# Reading a nanobody interface with a YlxP-like protein

A histidine on one strand of the target, a YlxP-like protein from Candidatus Bipolaricaulota, meets all three binding loops (CDRs) of the starting nanobody. Every structure and binding outcome here is computed rather than measured.

Target sequence: MPVGVLQVRLRLPGPRTLKEKRSVVAPVLARARREFNVSAAELDSLDDPKSAVLGFACLSNARRHTDEVLMKLLDTLQGSRDYYIEGHNLSIL

Starting nanobody: QLQLVESGGGLVQAGGSMRLSCAASRNVNLPYMGWHRQAPGKQRELVAKIVYGRINYADSVKGRFTISRDNTKNTVYLQMNSLKVEDTAVYYCAAGTEGSVNYYWGQGTQVTVSS

Predicted starting complex, target first:
Amino acid sequence: MPVGVLQVRLRLPGPRTLKEKRSVVAPVLARARREFNVSAAELDSLDDPKSAVLGFACLSNARRHTDEVLMKLLDTLQGSRDYYIEGHNLSIL
Amino acid sequence: QLQLVESGGGLVQAGGSMRLSCAASRNVNLPYMGWHRQAPGKQRELVAKIVYGRINYADSVKGRFTISRDNTKNTVYLQMNSLKVEDTAVYYCAAGTEGSVNYYWGQGTQVTVSS
């Protein structure tokens, strides 16, 4: 049964504190959960207000559908003005 | 170590065309190759990408720019038509591997569109 994992590295030019970072990151995670029905969390760079690694997981009975959901999520994330994506990794397990 | 080398930038008149190329120094699997740009005083932004064969464009370039990839060389191209002054920027090639969340970045090539 395929599980898809998308990781993204964000650069956040605005935040100077972890509280300000949370104001940018938390809505991103919430939107992903709501619109794409994925599990979502910040995975790394937790102590850096200028950077975040986010992870998203999607379960489907078809590898191609899992890939499409995560690819659409990636496209949606790349439209933001509050950060830009410095990297991503997509894996189907 | 993967290196990306951009070429093809320069000066062009508005309405003109230009083609950018980016070659990866190694023939490894690159699920992601794409073009980003940074105009003076602005943040870097996505222009076009190919991710596992799927192509996407920023809204500001749709219909004018075309990204393509040579499957045999890990080389990505950006054909830019109907250029506008607001397309003036440094254009960066980016590539992603299966083993890292971080992109590899080229040094950038200047594109200047004059009126």
């Amino acid at each position: 049964m395929p599980v898809g994992v998308l990781q993204v590295r964000l650069r956040l030019p605005g935040p100077r504190t972890l509280k300000e970072k949370r104001s940018v990151v938390a809505p991103v995670l919430a939107r992903a959960r709501r619109e794409f029905n994925v599990s979502a969390a910040e995975l790394d760079s937790l102590d850096d207000p200028k950077s975040a690694v986010l992870g998203f997981a999607c379960l489907s009975n078809a590898r191609r559908h899992t890939d499409e959901v995560l690819m659409k999520l990636l496209d949606t994330l790349q439209g933001s003005r509050d950060y830009y994506i410095e990297g991503h990794n997509l894996s189907i397990l | 170590q993967l290196q990306l080398v951009e070429s093809g930038g320069g000066l062009v008149q508005a309405g003109g065309s230009m083609r950018l190329s980016c070659a990866a120094s190694r023939n490894v699997n690159l699920p992601y190759m794409g073009w980003h740009r940074q105009a003076p005083g602005k943040q870097r932004e996505l222009v076009a990408k190919i991710v596992y064969g799927r192509i996407n464009y920023a809204d500001s370039v749709k219909g004018r720019f075309t990204i393509s990839r040579d499957n045999t060389k890990n080389t990505v191209y950006l054909q830019m038509n109907s250029l506008k002054v607001e397309d003036t920027a440094v254009y960066y090639c980016a590539a992603g591997t299966e083993g890292s969340v971080n992109y590899y970045w080229g040094q950038g090539t200047q594109v200047t569109v004059s009126s």

That histidine is target H88. The nanobody's CDR3 pairs with its strand, while CDR2 rests against a helix carrying target M71, D75 and Q78. Residues belong to the binder unless marked as the target's, and numbering is sequential along each chain, following no antibody scheme. Each trial modifies the parent sequence, the best design so far.

## Trial 1: Y32D+Y103M

Q: Is Y32D+Y103M harmful or helpful?

A: Very harmful, by prediction. In the parent sequence, Y32 of CDR1 touches target H88. Y103 of CDR3 lies along target I85 through H88, hydrogen bonding to the histidine and pairing backbones with target E86. With both rings gone, the variant cannot be placed reliably.

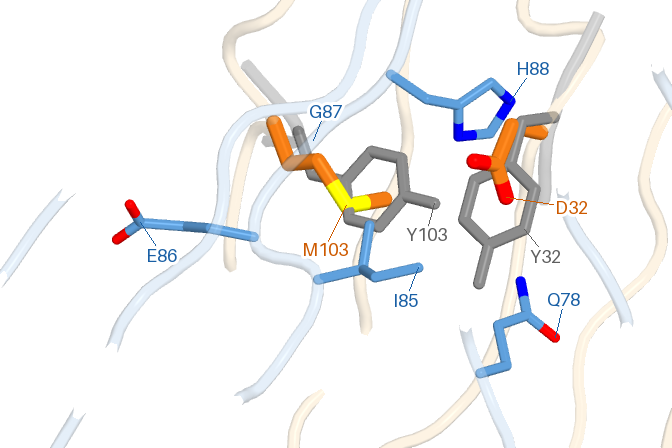
Y32D+Y103M near target E86 and H88, with old side chains gray, new ones orange and target residues blue. Here and below, any dashes link polar atoms that lie close in one sampled model; the text counts only contacts that most of the models share.

## Trial 2: V51L+Y52D+T97S+N102D

Q: Which way does V51L+Y52D+T97S+N102D move predicted binding?

A: Sharply downward. Originally, CDR2's V51 touches target M71 and H88, while Y52, T97 and N102 hydrogen bond to target L90, N89 and R9, respectively. No dependable complex emerges. D52 may repel nearby target D67, though no replacement is tested alone.

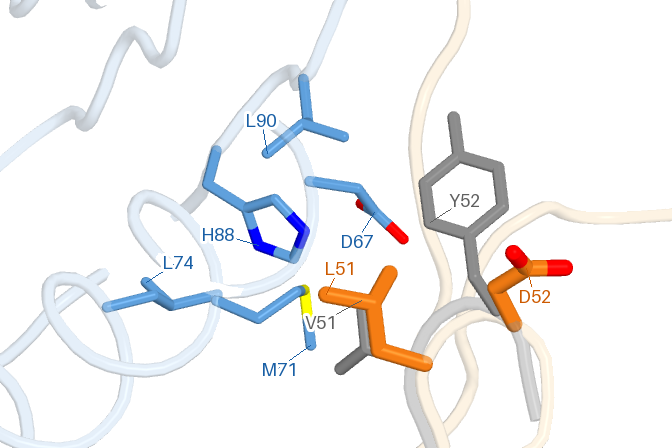
V51L+Y52D overlaid on the parent pose, near target D67, M71 and L90.

## Trial 3: S100Y+V101H+Y103N

Q: Is S100Y+V101H+Y103N a stronger or weaker binder than the parent sequence?

A: Much weaker, as modelled. S100 only grazes the target, but V101 nestles against target Q7, V8 and H88. The new arrangement is uncertain; polar side chains at 101 and 103 plausibly undermine CDR3 packing.

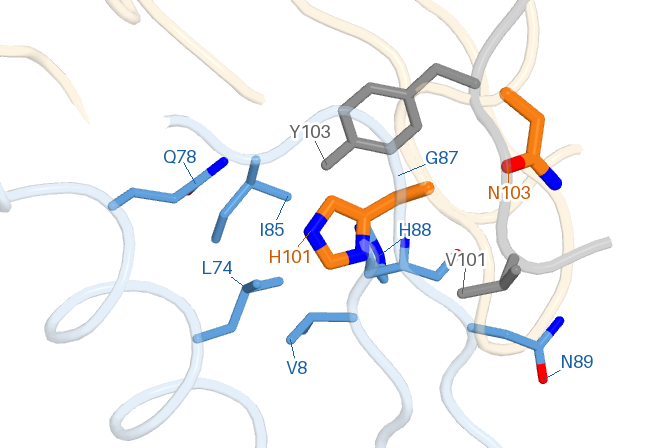
V101H+Y103N overlaid on the parent pose, near target V8, I85 and H88.

## Trial 4: E98L+Y103S

Q: True or false: E98L+Y103S would outperform the parent sequence.

A: False, it is expected to fall far short. E98 of CDR3 bonds to target N89 through its backbone, which leucine could also do, whereas serine cannot cover the strand as Y103 does. That suggests the missing ring matters, but no trustworthy structure confirms it.

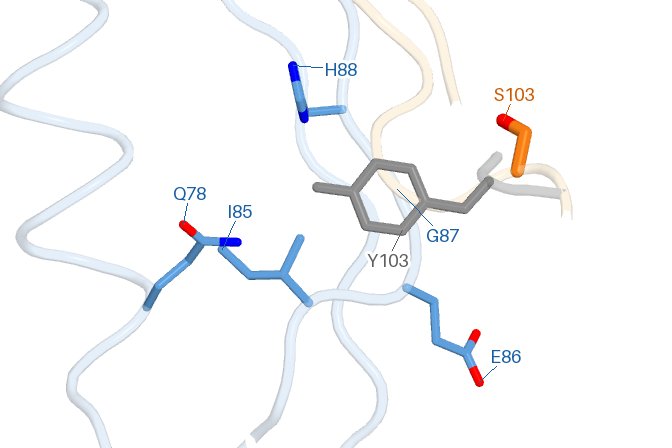
Y103S overlaid on the parent pose, beside target I85 through H88.

## Trial 5: V51L+E98P+G99N+V101I

Q: Does V51L+E98P+G99N+V101I bind more tightly than the parent sequence?

A: No, predicted binding is far weaker. The new contacts are unresolved. Positions 51 and 101 stay aliphatic, but gaining a rigid proline and losing a flexible glycine may distort CDR3 where it passes target N89.

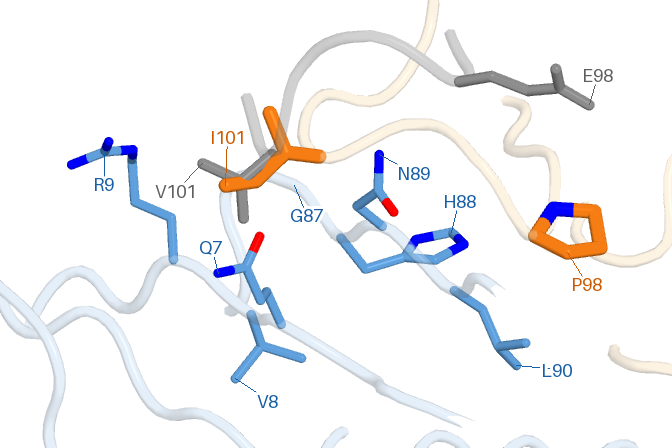
E98P+V101I near target V8, H88 and N89.

## Trial 6: R54Y+E98R+S100Y+Y103R

Q: Is binding diminished by R54Y+E98R+S100Y+Y103R?

A: Yes, greatly, in the prediction. R54 of CDR2 originally leans on target M71, and the other positions line the strand bearing target H88. The variant finds no convincing fit, perhaps because flexible, charged arginine substitutes poorly for the Y103 ring.

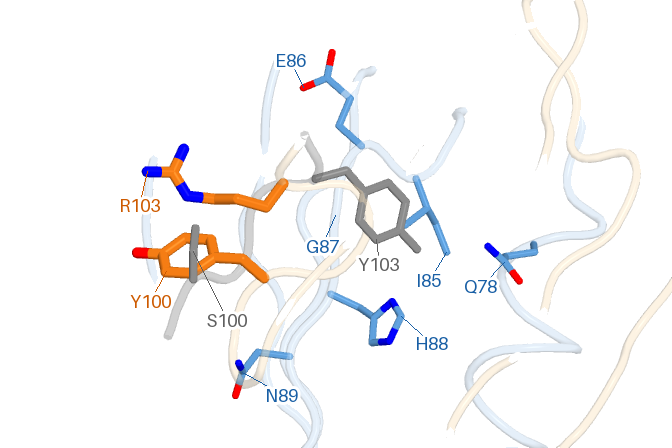
S100Y+Y103R overlaid on the parent pose, near target E86, H88 and N89.

## Trial 7: K49S+Y103T

Q: Does K49S+Y103T help or harm?

A: It harms predicted binding. K49 of CDR2 forms a salt bridge with target D75 and a hydrogen bond with target Q78. Serine is probably too short for these, and threonine lacks the Y103 ring, though the variant's placement is uncertain.

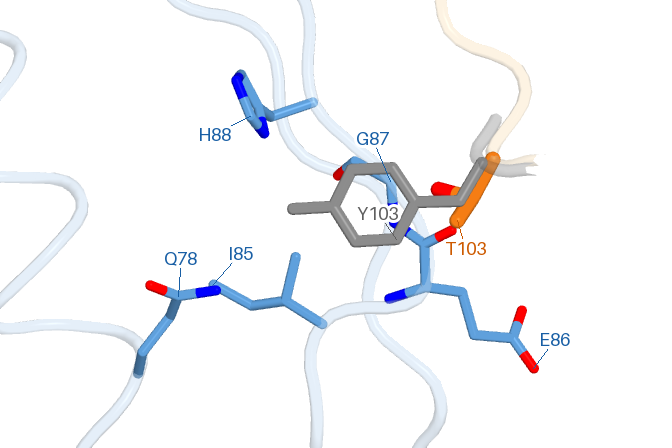
Y103T overlaid on the parent pose, near target Q78, E86 and H88.

## Trial 8: K49N+V101Q

Q: In which direction does K49N+V101Q shift binding?

A: Downward: computed binding deteriorates. Asparagine removes the charge facing target D75, and glutamine puts a polar group where valine meets target V8. Either could hurt, and there is no reliable complex to inspect.

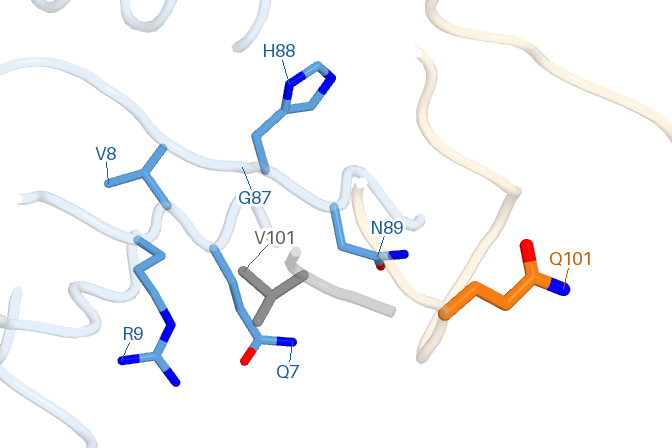
V101Q overlaid on the parent pose, near target Q7, V8 and H88.

## Trial 9: Y52S+V101I

Q: Is Y52S+V101I stronger or weaker than the parent sequence?

A: Stronger, as modelled, and both replacements carry forward. I101 keeps valine's packing and backbone bond to target H88, and also reaches target R9. S52 gives up target L90 and merely brushes target M71. V51 loses target H88, and T97 its bond to target N89. Isoleucine's extra carbon may outweigh these losses, but its effect is not isolated.

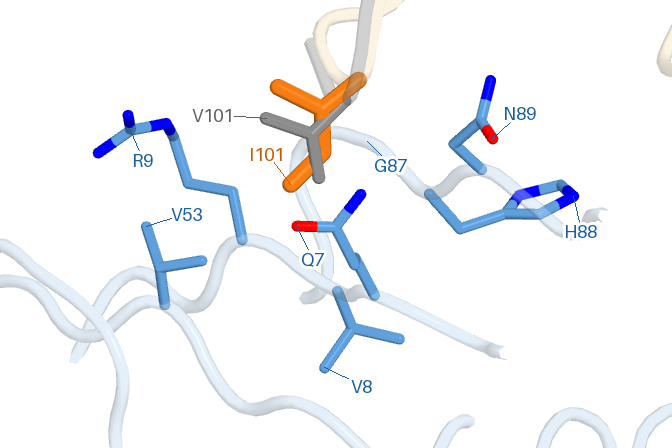
V101I among target Q7, V8, R9 and H88.

## Trial 10: Y32N+I101L+Y103T

Q: True or false: Y32N+I101L+Y103T would beat the parent sequence.

A: False, it is predicted to do far worse. All three original side chains press against target H88. Removing two rings and moving the branch at 101 may dismantle that cluster; the variant has no well-defined position.

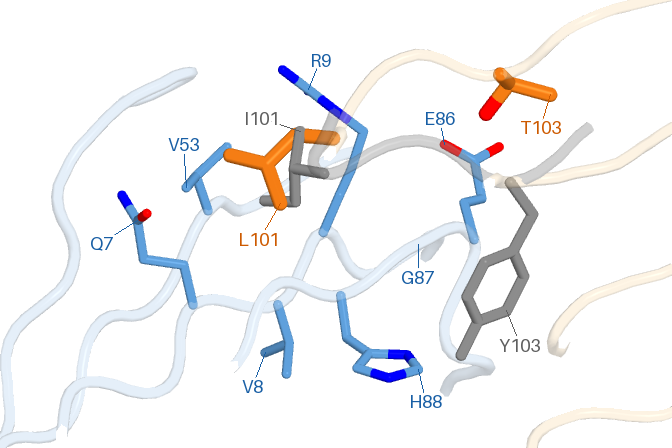
I101L+Y103T near target V8, E86 and H88.

## Trial 11: K49Y+V51Y

Q: Does K49Y+V51Y grip the target more tightly?

A: No, modelled binding is essentially unchanged, so the parent sequence stays. Y49 trades the salt bridge to target D75 for a hydrogen bond, and Y51 extends beyond target M71 to target H88 and L90. Elsewhere, N56 gains target D75 and Y103 target I85, while framework H36 and W105 lose target Y84. Gains and losses seem to cancel.

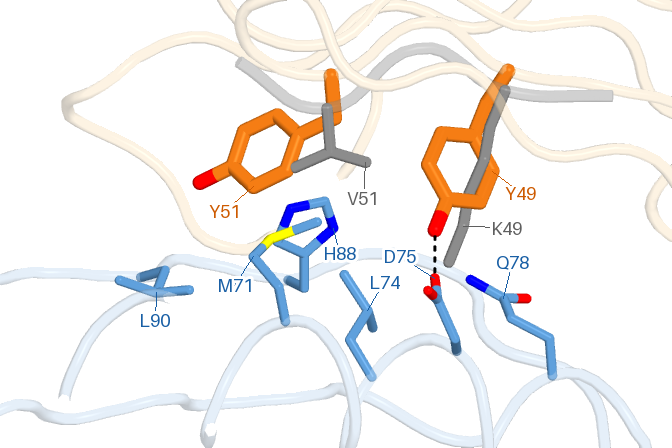
K49Y+V51Y near target M71, D75, Q78 and H88.

## Trial 12: S52R+R54Y+N102D

Q: Is binding diminished by S52R+R54Y+N102D?

A: No, predicted binding is enhanced, and all three carry forward. R52 forms a salt bridge with target D67 and restores contact with target L90. Y54 stays on target M71, exchanging arginine's salt bridge to target D75 for a hydrogen bond. D102 turns a hydrogen bond with target R9 into a salt bridge. N56 and S100 also gain bonds to target D75 and N89, respectively. Better charge matching is a likely contributor.

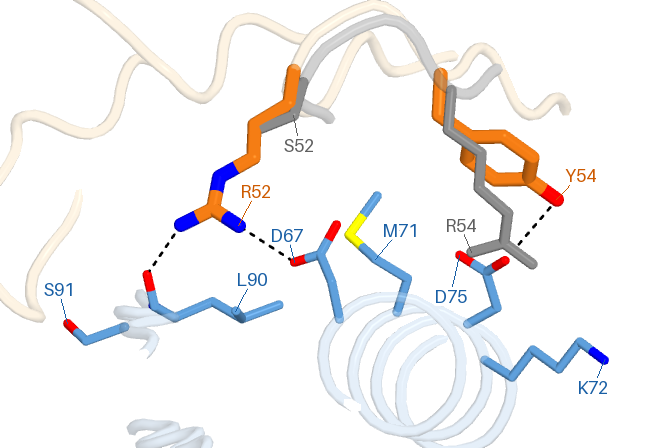
S52R+R54Y near target D67, M71, D75 and L90.

## Trial 13: Y54R+I101H+Y103S

Q: Is Y54R+I101H+Y103S helpful or harmful?

A: Severely harmful, according to the model. No credible complex results. Since earlier parents accommodate R54, suspicion falls on losing the I101 and Y103 packing around target H88.

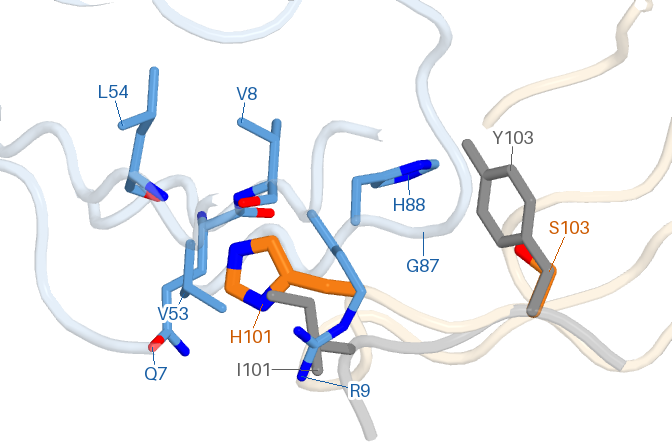
I101H+Y103S overlaid on the parent pose, near target V8, G87 and H88.

## Trial 14: Y54F+D102N

Q: Which way does binding go with Y54F+D102N?

A: Steeply downward, by prediction. F54 still covers target M71 but lacks the hydroxyl that bonds to target D75. N102 holds target R9 by a hydrogen bond instead of a salt bridge, and the N56 and S100 bonds disappear. These polar links appear valuable, at least collectively.

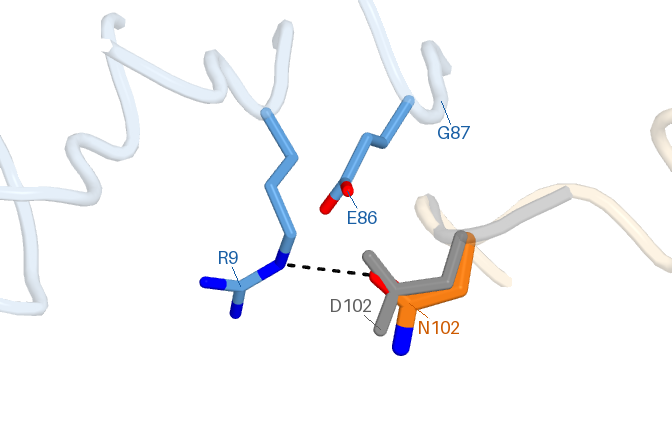
D102N beside target R9, E86 and G87.

## Trial 15: D102E+Y103I

Q: Does D102E+Y103I make a stronger or weaker binder?

A: A far weaker one, as computed. Glutamate keeps the charge facing target R9 but lengthens the side chain, while isoleucine offers target H88 neither ring nor hydroxyl. The geometry is unresolved, but hydrophobicity alone may be insufficient at 103.

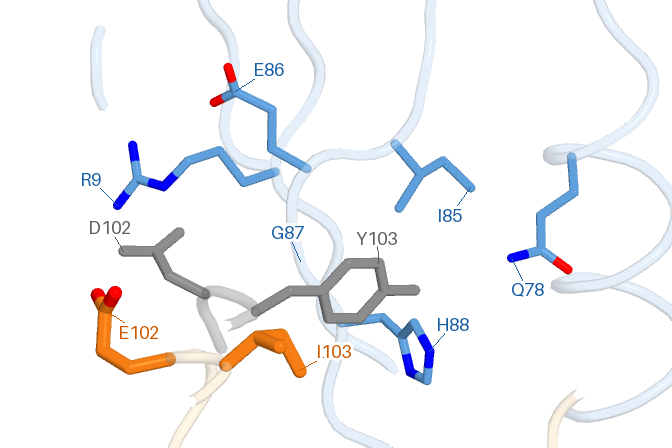
D102E+Y103I near target R9, E86 and H88.

## Trial 16: N29D+V51L+E98A+S100E

Q: True or false: N29D+V51L+E98A+S100E would outperform the parent sequence.

A: True, it is expected to, and all four carry forward. Position 29 in CDR1 makes no lasting contact either way, L51 touches target M71 as valine does, and A98 still skims target N89. E100 loses serine's backbone bond to that residue, while Y103 gains a hydrogen bond to target Q78. These contacts do not clearly explain the improvement.

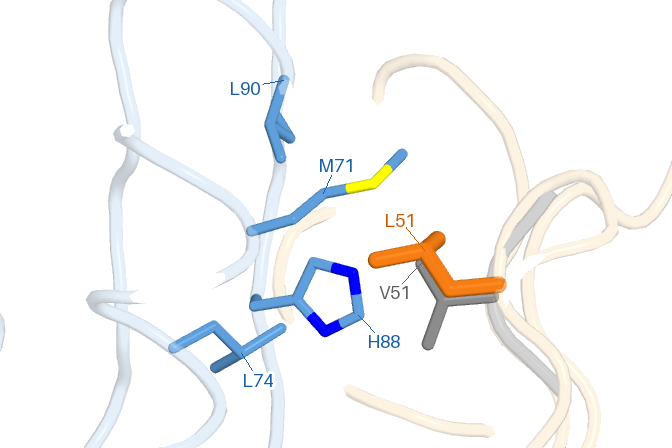
V51L near target M71, L74, H88 and L90.

## Trial 17: Y32D+D102T

Q: Does Y32D+D102T bind more tightly than the parent sequence?

A: No, predicted binding is much weaker. D32 keeps contact with target H88 and adds a hydrogen bond, but T102 scarcely reaches target R9. R52 shifts from target M71 to target L90, and Y103 loses target Q78. The missing salt bridge is a plausible cause, although losing the Y32 ring may contribute.

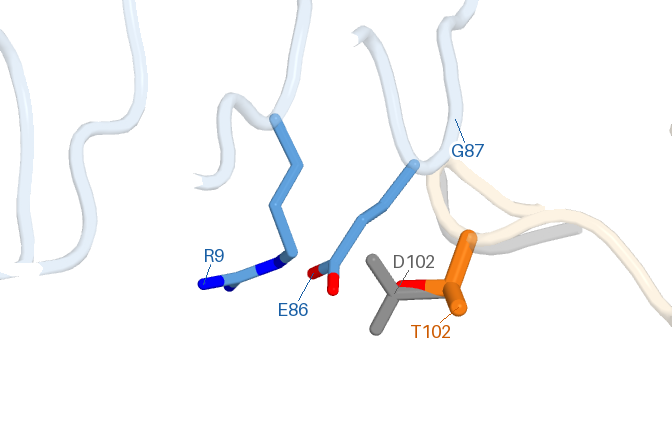
D102T beside target R9, E86 and G87.

## What this target wants from a binder

The best design comes from trial 16 and is predicted to bind far better than the start. It carries N29D+V51L+Y52R+R54Y+E98A+S100E+V101I+N102D.

Final sequence: QLQLVESGGGLVQAGGSMRLSCAASRNVDLPYMGWHRQAPGKQRELVAKILRGYINYADSVKGRFTISRDNTKNTVYLQMNSLKVEDTAVYYCAAGTAGEIDYYWGQGTQVTVSS

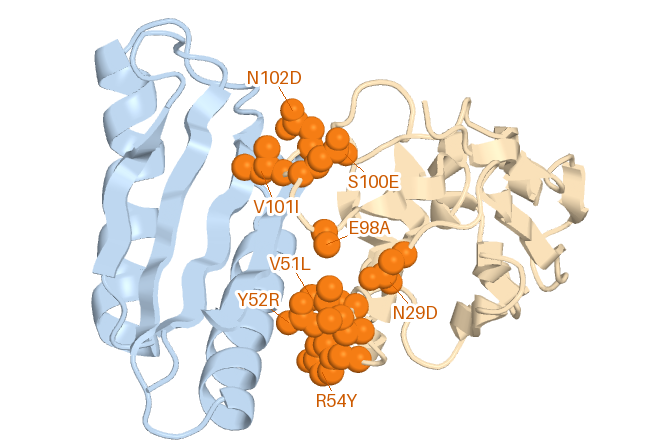
The final complex, with the target pale blue, the binder pale orange and side chains that differ from the start as orange spheres.

Along the target strand, the predictions favor a CDR3 that pairs backbones with target E86 and H88. They favor isoleucine at 101 against target V8, aspartate at 102 opposite target R9, and tyrosines at 103 and 32 against target H88.

Along the target helix, they favor arginine at 52 for target D67, hydrophobic packing from 51 and 54 on target M71, and polar partners for target D75 in K49, Y54 and N56. Tyrosines at 49 and 51 are tolerated together. Framework H36, Q43, R44 and W105 complete the interface around target Y84.

The predictions disfavor polar side chains at 101, short polar ones at 49, giving up the aspartate at 102 and, most consistently, replacing Y103. Because every trial combines replacements, each preference remains an inference.